Student: The target is a flavodoxin from Eubacteriales, with this sequence: MKSLIVFYSLEGHTKSIADIIRKELNCDLLELEPEKEIPKTGIRKFFWGGKSVIFNEKPSLKNQIPNLNEYDAIFIGTPIWAGKYTPAVNTFISQNKIKGKNIGFFACHGGGGAKKCFQKLEGILKDNTIIGSIDFIDSEDETERKDKVKHWLSNIVLL

The starting minibinder is: SDLLDAIRGSEMEDISEEEEERRMAYFLLYVSRELGLPDLYNEIFREASQRPLTLDELEEFAERILRQAAAQGNNEWRIN

In silico complex, binder last:
């Protein structure tokens, strides 16, 4: 099963998970890069990040998106902001026709919102097979994250 | 949020500075309501109704909101 990891990461938490999945599956990886990034520190991060989620913004991406028809599975990774996926992920799923794929979700958060976030993603991607979802609290150490990813992937049908 | 999606036809490229500031004021009102902070909500609403708020003013309100969220132990609004 040919897989692609697509994710956005502001502070590296989601990237850490993406790197673990990539090592386990030896698959392709696309890190989404908005043309205009929000501030990465301080009150402006809360202000601009929160606003962008509430308004469901779809920033332009620097990336060239590969031909998605070549993949059987797509793993979509996002931080959870205000119970929602991030604007960069919103752009990706809104601007690409994703159907008939096996879809896995992974997300990082500071203390909640995963169920709500995954429900929203599942609703948008309903023309696909959702093979699993997994979330991580930002405080989990690397060993816990690796073990969780390994067990999660072993339980997913990789056909 | 569904209504907001309907009005975002070209928002990625064409959002003016004035529109960004207006969206920021709306965001602060939204969070104040979600956290149950009616005094702060009313203050922001009153100030924003009289004139456009500057970025510095919007940031000051955001700091007050985050302090209240921390006092409640609410981590929902963390951006990480």
């Amino acid at each position: 099963m040919k897989s692609l990891i697509v994710f956005y990461s502001l502070e590296g938490h989601t990237k850490s998970i993406a790197d673990i999945i990539r090592k386990e599956l030896n698959c392709d990886l696309l890190e989404l890069e908005p043309e205009k990034e929000i501030p990465k520190t301080g009150i402006r991060k809360f202000f601009w990040g929160g606003k962008s989620v509430i308004f469901n913004e779809k920033p332009s991406l620097k990336n060239q998106i590969p031909n998605l028809n070549e993949y059987d599975a797509i793993f979509i990774g996002t931080p959870i902001w205000a119970g929602k996926y991030t604007p960069a992920v919103n752009t990706f799923i809104s601007q690409n026709k994703i159907k008939g794929k096996n879809i896995g979700f992974f997300a990082c958060h500071g203390g909640g919102g995963a169920k709500k976030c995954f429900q929203k993603l599942e609703g948008i991607l309903k023309d696909n097979t959702i093979i699993g979802s997994i979330d991580f609290i930002d405080s989990e150490d690397e060993t816990e994250r690796k073990d969780k990813v390994k067990h999660w992937l072993s339980n997913i049908v990789l056909l | 949020s569904d209504l907001l999606d309907a009005i975002r036809g070209s928002e990625m490229e064409d959002i003016s500075e004035e529109e960004e500031e207006r969206r920021m004021a709306y965001f602060l009102l939204y969070v104040s309501r979600e956290l149950g902070l009616p005094d702060l909500y009313n203050e922001i609403f009153r100030e924003a109704s009289q004139r456009p708020l500057t970025l510095d003013e919007l940031e000051e309100f955001a700091e007050r909101i985050l302090r209240q969220a921390a006092a409640q132990g609410n981590n929902e609004w963390r951006i990480n």

Tutor: Every structure and binding effect we discuss is a computed prediction, not a measurement.

Student: In the first trial, does the binder mutation Asp5Glu tend to improve or spoil binding?

Tutor: It is predicted to do neither. Position 5, in the first helix, makes no lasting contact with the target as either acid.

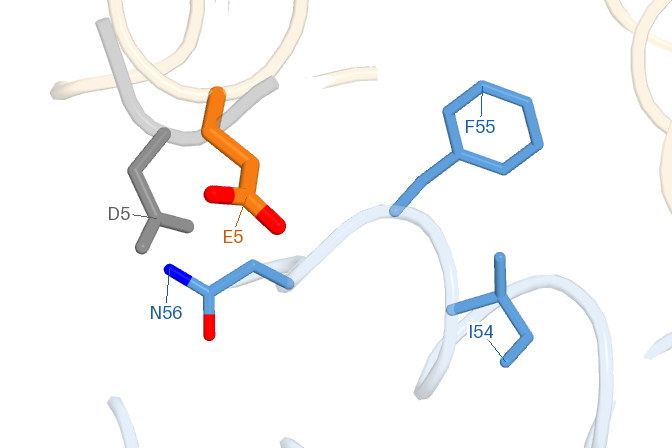
Asp5Glu near target Ile54, Phe55 and Asn56, with the old side chain gray, the new one orange and target residues blue. Only one of the repeated predictions is pictured each time, with dashes for its possible hydrogen bonds; the description keeps to bonds found in a majority of the models.

Student: What's the verdict on Leu66Ile+Ile79Ala?

Tutor: Unfavourable, with weaker predicted binding. Ile79, in the binder's tail loop, nestles against target Lys45, Phe46, Gly49 and Trp81, its backbone hydrogen-bonding to Lys45. Alanine keeps none of this. In the fourth helix, position 66 trades target Phe46 for Phe47, and the binder repositions. The lost tail anchor is the likelier cause, though neither mutation is isolated.

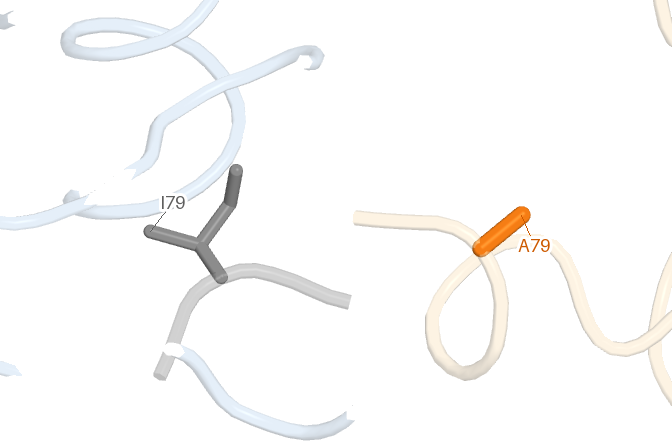
Ile79Ala, with the old binder laid onto the new pose and no target residue close enough to draw.

Student: Does Ser1Leu bring stronger binding than the parent sequence?

Tutor: No, predicted binding roughly matches it. Neither residue engages the target from the binder's tip, so the added hydrophobic bulk has nothing to cover.

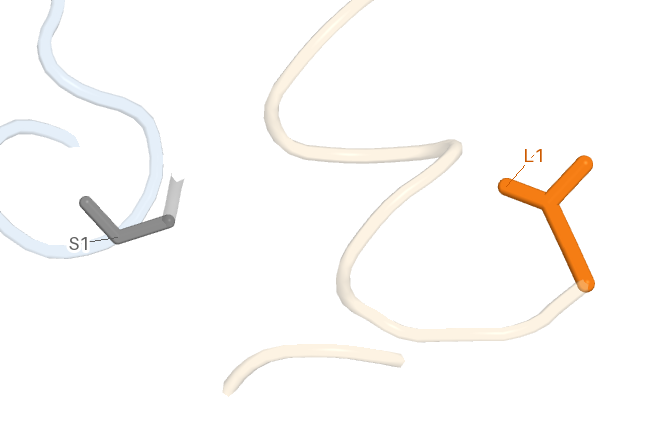
Ser1Leu, with the old binder laid onto the new pose and no target residue within drawing range.

Student: Should Tyr30Ala+Arg78Met bind worse than the parent sequence?

Tutor: Yes, it is expected to. Tyr30, in the binder's second helix, rests on target Ile54, which alanine hardly reaches. In the tail, Met78 settles against target Gly110, which arginine only grazes. Uncovering the hydrophobic Ile54 may cost more than that gains.

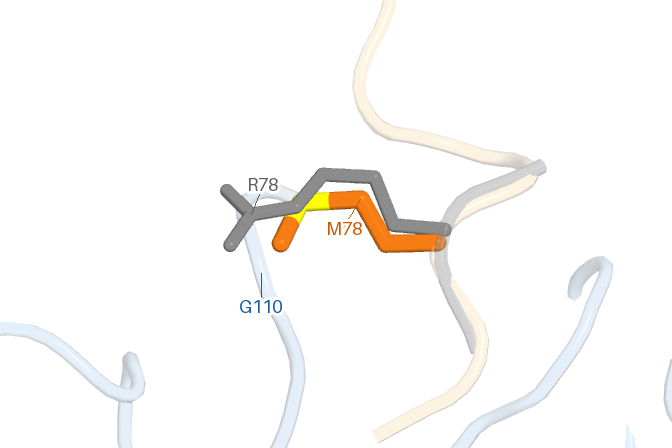
Arg78Met beside target Gly110.

Student: Is Met12Ile+Ile79Tyr an improvement or a regression?

Tutor: A predicted regression. Loop position 12 goes from no stable contact to merely brushing the target. Tyr79 keeps most of isoleucine's partners and adds a hydrogen bond to the target's Gly50 backbone, but binder Trp77 leaves target Ile54. The larger ring may disturb the tail, although Ile12 could also be responsible.

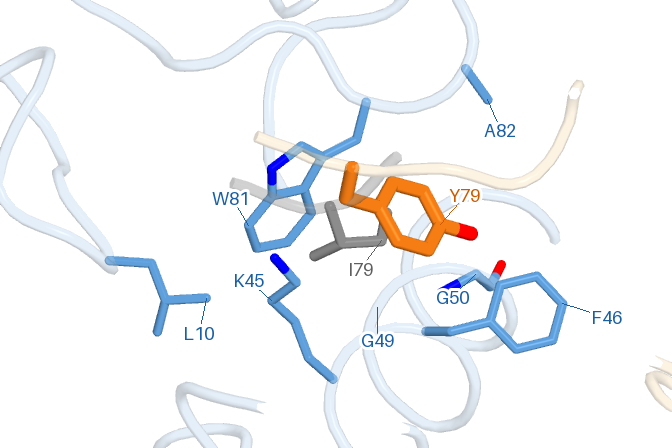
Ile79Tyr among target Lys45, Phe46, Gly49, Gly50 and Trp81.

Student: Does Phe27Arg tend to help or spoil binding?

Tutor: It is predicted to spoil it. From the second helix, binder Phe27 lies against target Phe46, Phe47, Gly50, Lys51 and Ile54. Arginine retains only Phe47, and the binder settles differently. A charged, flexible side chain probably suits this largely nonpolar hollow poorly.

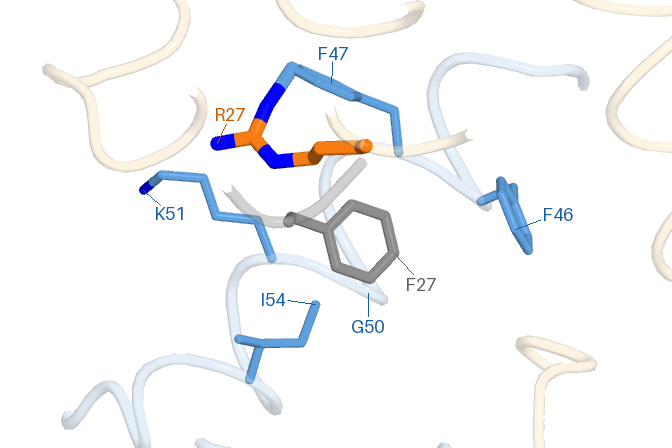
Phe27Arg with target Phe46, Phe47, Gly50, Lys51 and Ile54.

Student: What's the verdict on Glu76Tyr?

Tutor: Very favourable: predicted binding improves greatly. In the binder's tail, Glu76 offers just a backbone hydrogen bond to target Ala82. Tyrosine lies across target Ala82, Gly83, Gly112 and Gly113 and hydrogen-bonds to the Gly83 backbone. Glycines leave the main chain exposed, which plausibly suits a flat ring. This becomes the parent sequence.

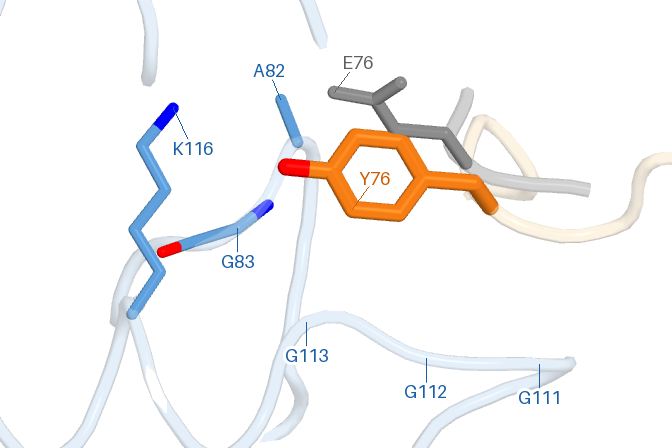
Glu76Tyr beside target Ala82, Gly83, Gly112 and Gly113.

Student: Does Tyr30Phe+Val31Ala bring stronger binding than this new parent?

Tutor: No, predicted binding weakens. Phe30 still covers target Ile54, but shortening its neighbour Val31 nearly removes a contact with target Phe46. That looser fit may be the cause, though the missing tyrosine hydroxyl could matter too.

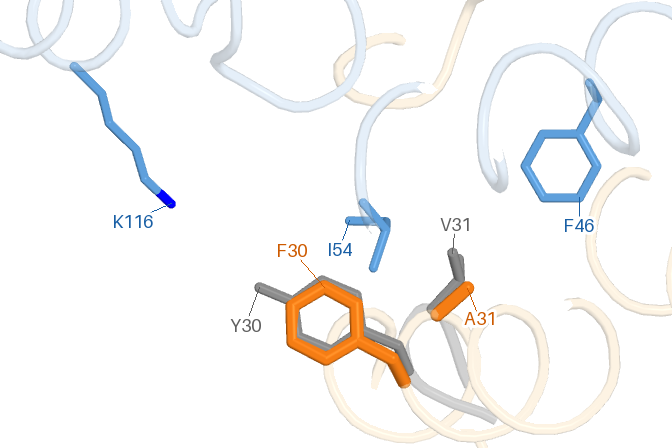
Tyr30Phe+Val31Ala near target Phe46 and Ile54.

Student: Should Glu59Leu bind worse than the parent sequence?

Tutor: Yes, worse by prediction. Glu59, in the binder's fourth helix, touches target Ile43, Arg44 and Phe47 and forms a salt bridge with Arg44. Leucine loses both the bridge and Ile43, suggesting that an acid serves better beside this positive charge.

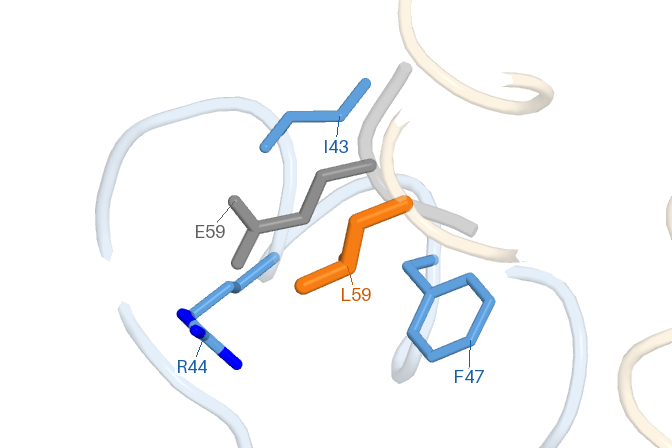
Glu59Leu with target Ile43, Arg44 and Phe47.

Student: Is Phe27Asp+Tyr30Ile an improvement or a regression?

Tutor: A large predicted regression. The variant cannot be placed reliably on the target, so its contacts are unknown. It gives up the rings facing target Phe46, Phe47 and Ile54, and burying aspartate there would probably be costly.

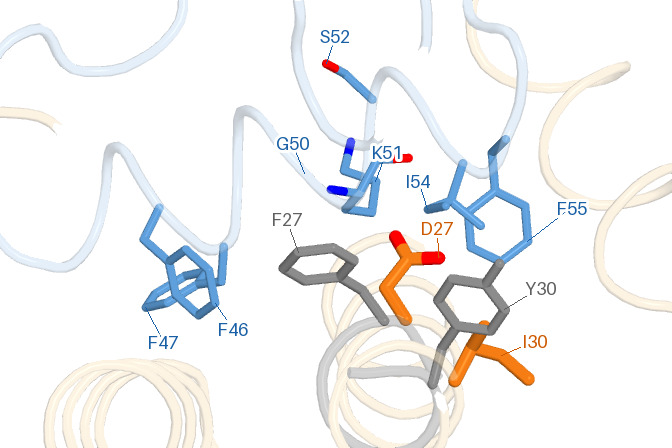
Phe27Asp+Tyr30Ile laid onto the earlier design's pose, near target Phe46, Phe47 and Ile54.

Student: Does Ala62Ser+Asn75His tend to improve or spoil binding?

Tutor: It is predicted to improve it greatly. In the fourth helix, Ser62 touches target Ile43 and Phe46, just as alanine does. In the tail, His75 sits against target Gly110, where asparagine only skims Gly110 and Gly111. Another ring on the glycine-rich loop is an appealing explanation, but the pair shares the credit. Both join Tyr76 in the parent sequence.

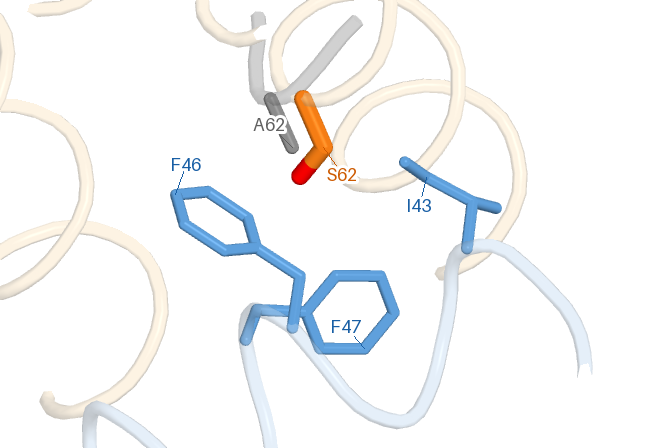
Ala62Ser beside target Ile43, Phe46 and Phe47.

Student: What's the verdict on Phe27Tyr?

Tutor: Very unfavourable, with much weaker predicted binding. Tyrosine keeps phenylalanine's partners and adds a hydrogen bond to the target's Phe46 backbone. Elsewhere, binder Leu28 loses target Phe46, and binder Ile79 loses its hydrogen bond to target Lys45. Accommodating the hydroxyl may unsettle those contacts in this setting.

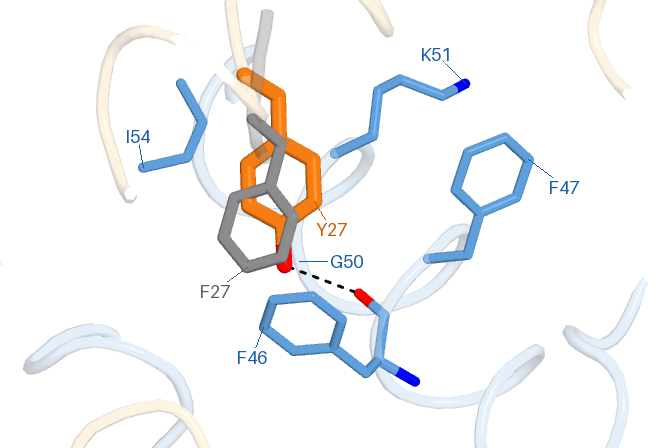
Phe27Tyr among target Phe46, Phe47, Gly50, Lys51 and Ile54.

Student: Does Ile65Lys bring stronger binding?

Tutor: No, predicted binding matches the parent sequence. Either residue reaches target Phe46 from the fourth helix, lysine presumably through its carbon chain. The binder also rearranges: its Met12 gains target Pro39 and Trp48, while its Glu20 loses a salt bridge to target Lys51. These changes may cancel out.

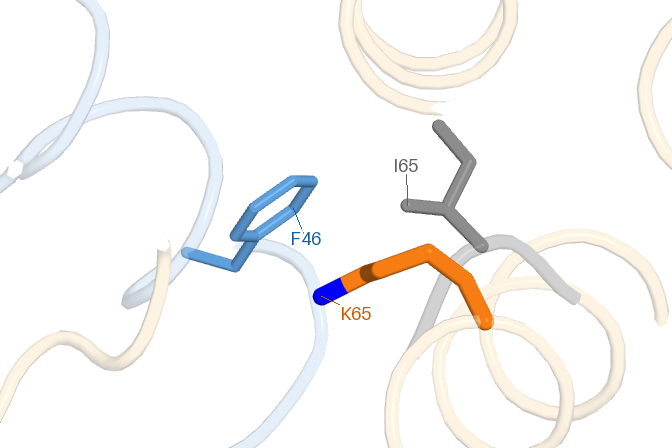
Ile65Lys next to target Phe46.

Student: Should Tyr26Asn+Phe27Glu bind worse than the parent sequence?

Tutor: Yes, it is expected to. Binder Tyr26 covers target Ile54 and Phe55, whereas asparagine holds neither. Glu27 keeps target Phe47, Gly50 and Ile54 but loses Phe46 and Lys51, and the binder moves. Polar residues again seem poor substitutes for the second helix's rings.

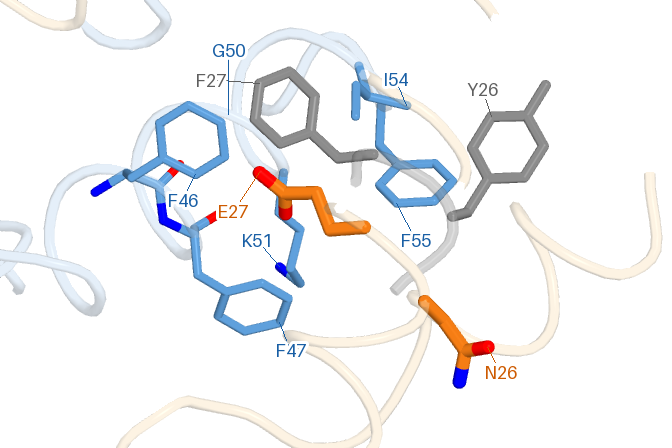
Tyr26Asn+Phe27Glu facing target Phe46, Phe47, Ile54 and Phe55.

Student: Is Phe27Tyr+Glu59Asp an improvement or a regression?

Tutor: Neither; it is predicted to perform on par. Asp59 lets go of target Phe47 but preserves the salt bridge to Arg44. Tyr27 fills its usual hollow, now without the hydrogen bond to target Phe46. Aspartate thus appears to offset the penalty of Phe27Tyr alone, though the contacts do not establish how.

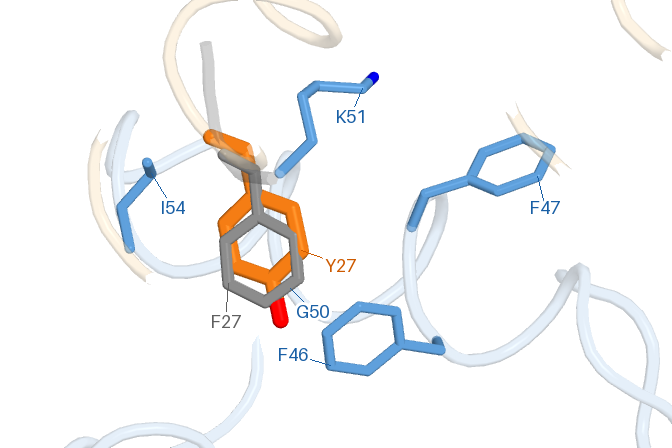
Phe27Tyr with target Phe46, Phe47, Gly50, Lys51 and Ile54.

Student: With Ser62 and His75 now present, does Glu59Leu tend to improve or spoil binding?

Tutor: It is predicted to spoil it badly. Leucine again forfeits target Ile43 and the Arg44 salt bridge, and binder Tyr26 and Leu28 lose target Ile54 and Phe46, respectively. Since aspartate is tolerated alongside Tyr27, charge may matter more than length here.

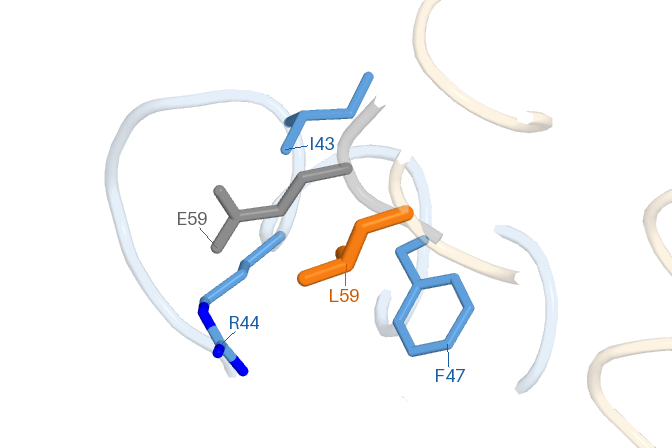
Glu59Leu beside target Ile43, Arg44 and Phe47.

Student: What's the verdict on Glu21His+Arg23Gln?

Tutor: Favourable: predicted binding improves, and both mutations are kept. In the second helix, position 21 has no regular target partner before or after, while position 23 moves from target Lys51 and Phe55 to Phe47. The binder reseats, bringing its Ile7 to target Phe47, Arg8 to Phe55 and the Ser10 backbone to Lys51. Removing a positive charge near Lys51 may help, but neither mutation is isolated, and similar movements accompany earlier trials that gain nothing.

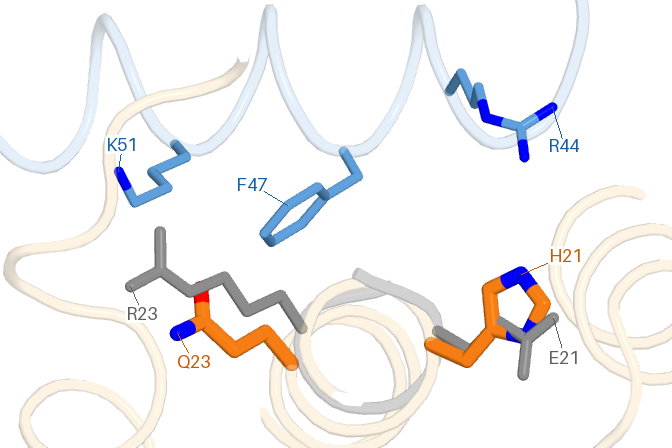
Glu21His+Arg23Gln near target Arg44, Phe47 and Lys51, with the old binder laid onto the new pose.

Student: Which design is best overall?

Tutor: The one carrying Glu21His+Arg23Gln+Ala62Ser+Asn75His+Glu76Tyr, with a confidently modelled interface and far better predicted binding than the start: SDLLDAIRGSEMEDISEEEEHRQMAYFLLYVSRELGLPDLYNEIFREASQRPLTLDELEEFSERILRQAAAQGNHYWRIN

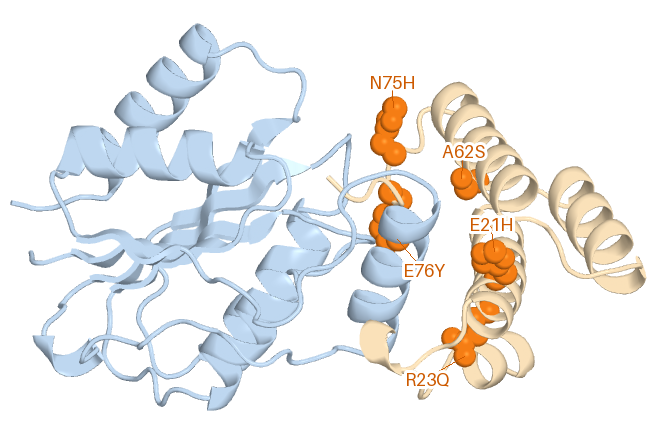
The whole final complex, with the target pale blue, the binder pale orange and side chains that differ from the start as orange spheres.

Student: So what does this target want from a binder?

Tutor: The predictions favor hydrophobic cover for target Phe46, Phe47 and Ile54, centred on binder Phe27 and supported by Tyr30 and Val31. In the tail, they favor a ring at 76 against target Ala82 and Gly83, perhaps another at 75 against Gly110, and isoleucine at 79 beside Phe46 and Trp81.

They also favor an acid near target Arg44. Binder Glu59 supplies that salt bridge until the final pose, where Glu20 takes over and Glu59 hydrogen-bonds to the target's Ile43 backbone. Ser62, His21 and Gln23 belong to favored pairs, with their individual roles unresolved.

The changes to avoid are a charge at 27, tyrosine there on its own, leucine at 59 and, less certainly, shrinking the side chains at 30, 31 or 79.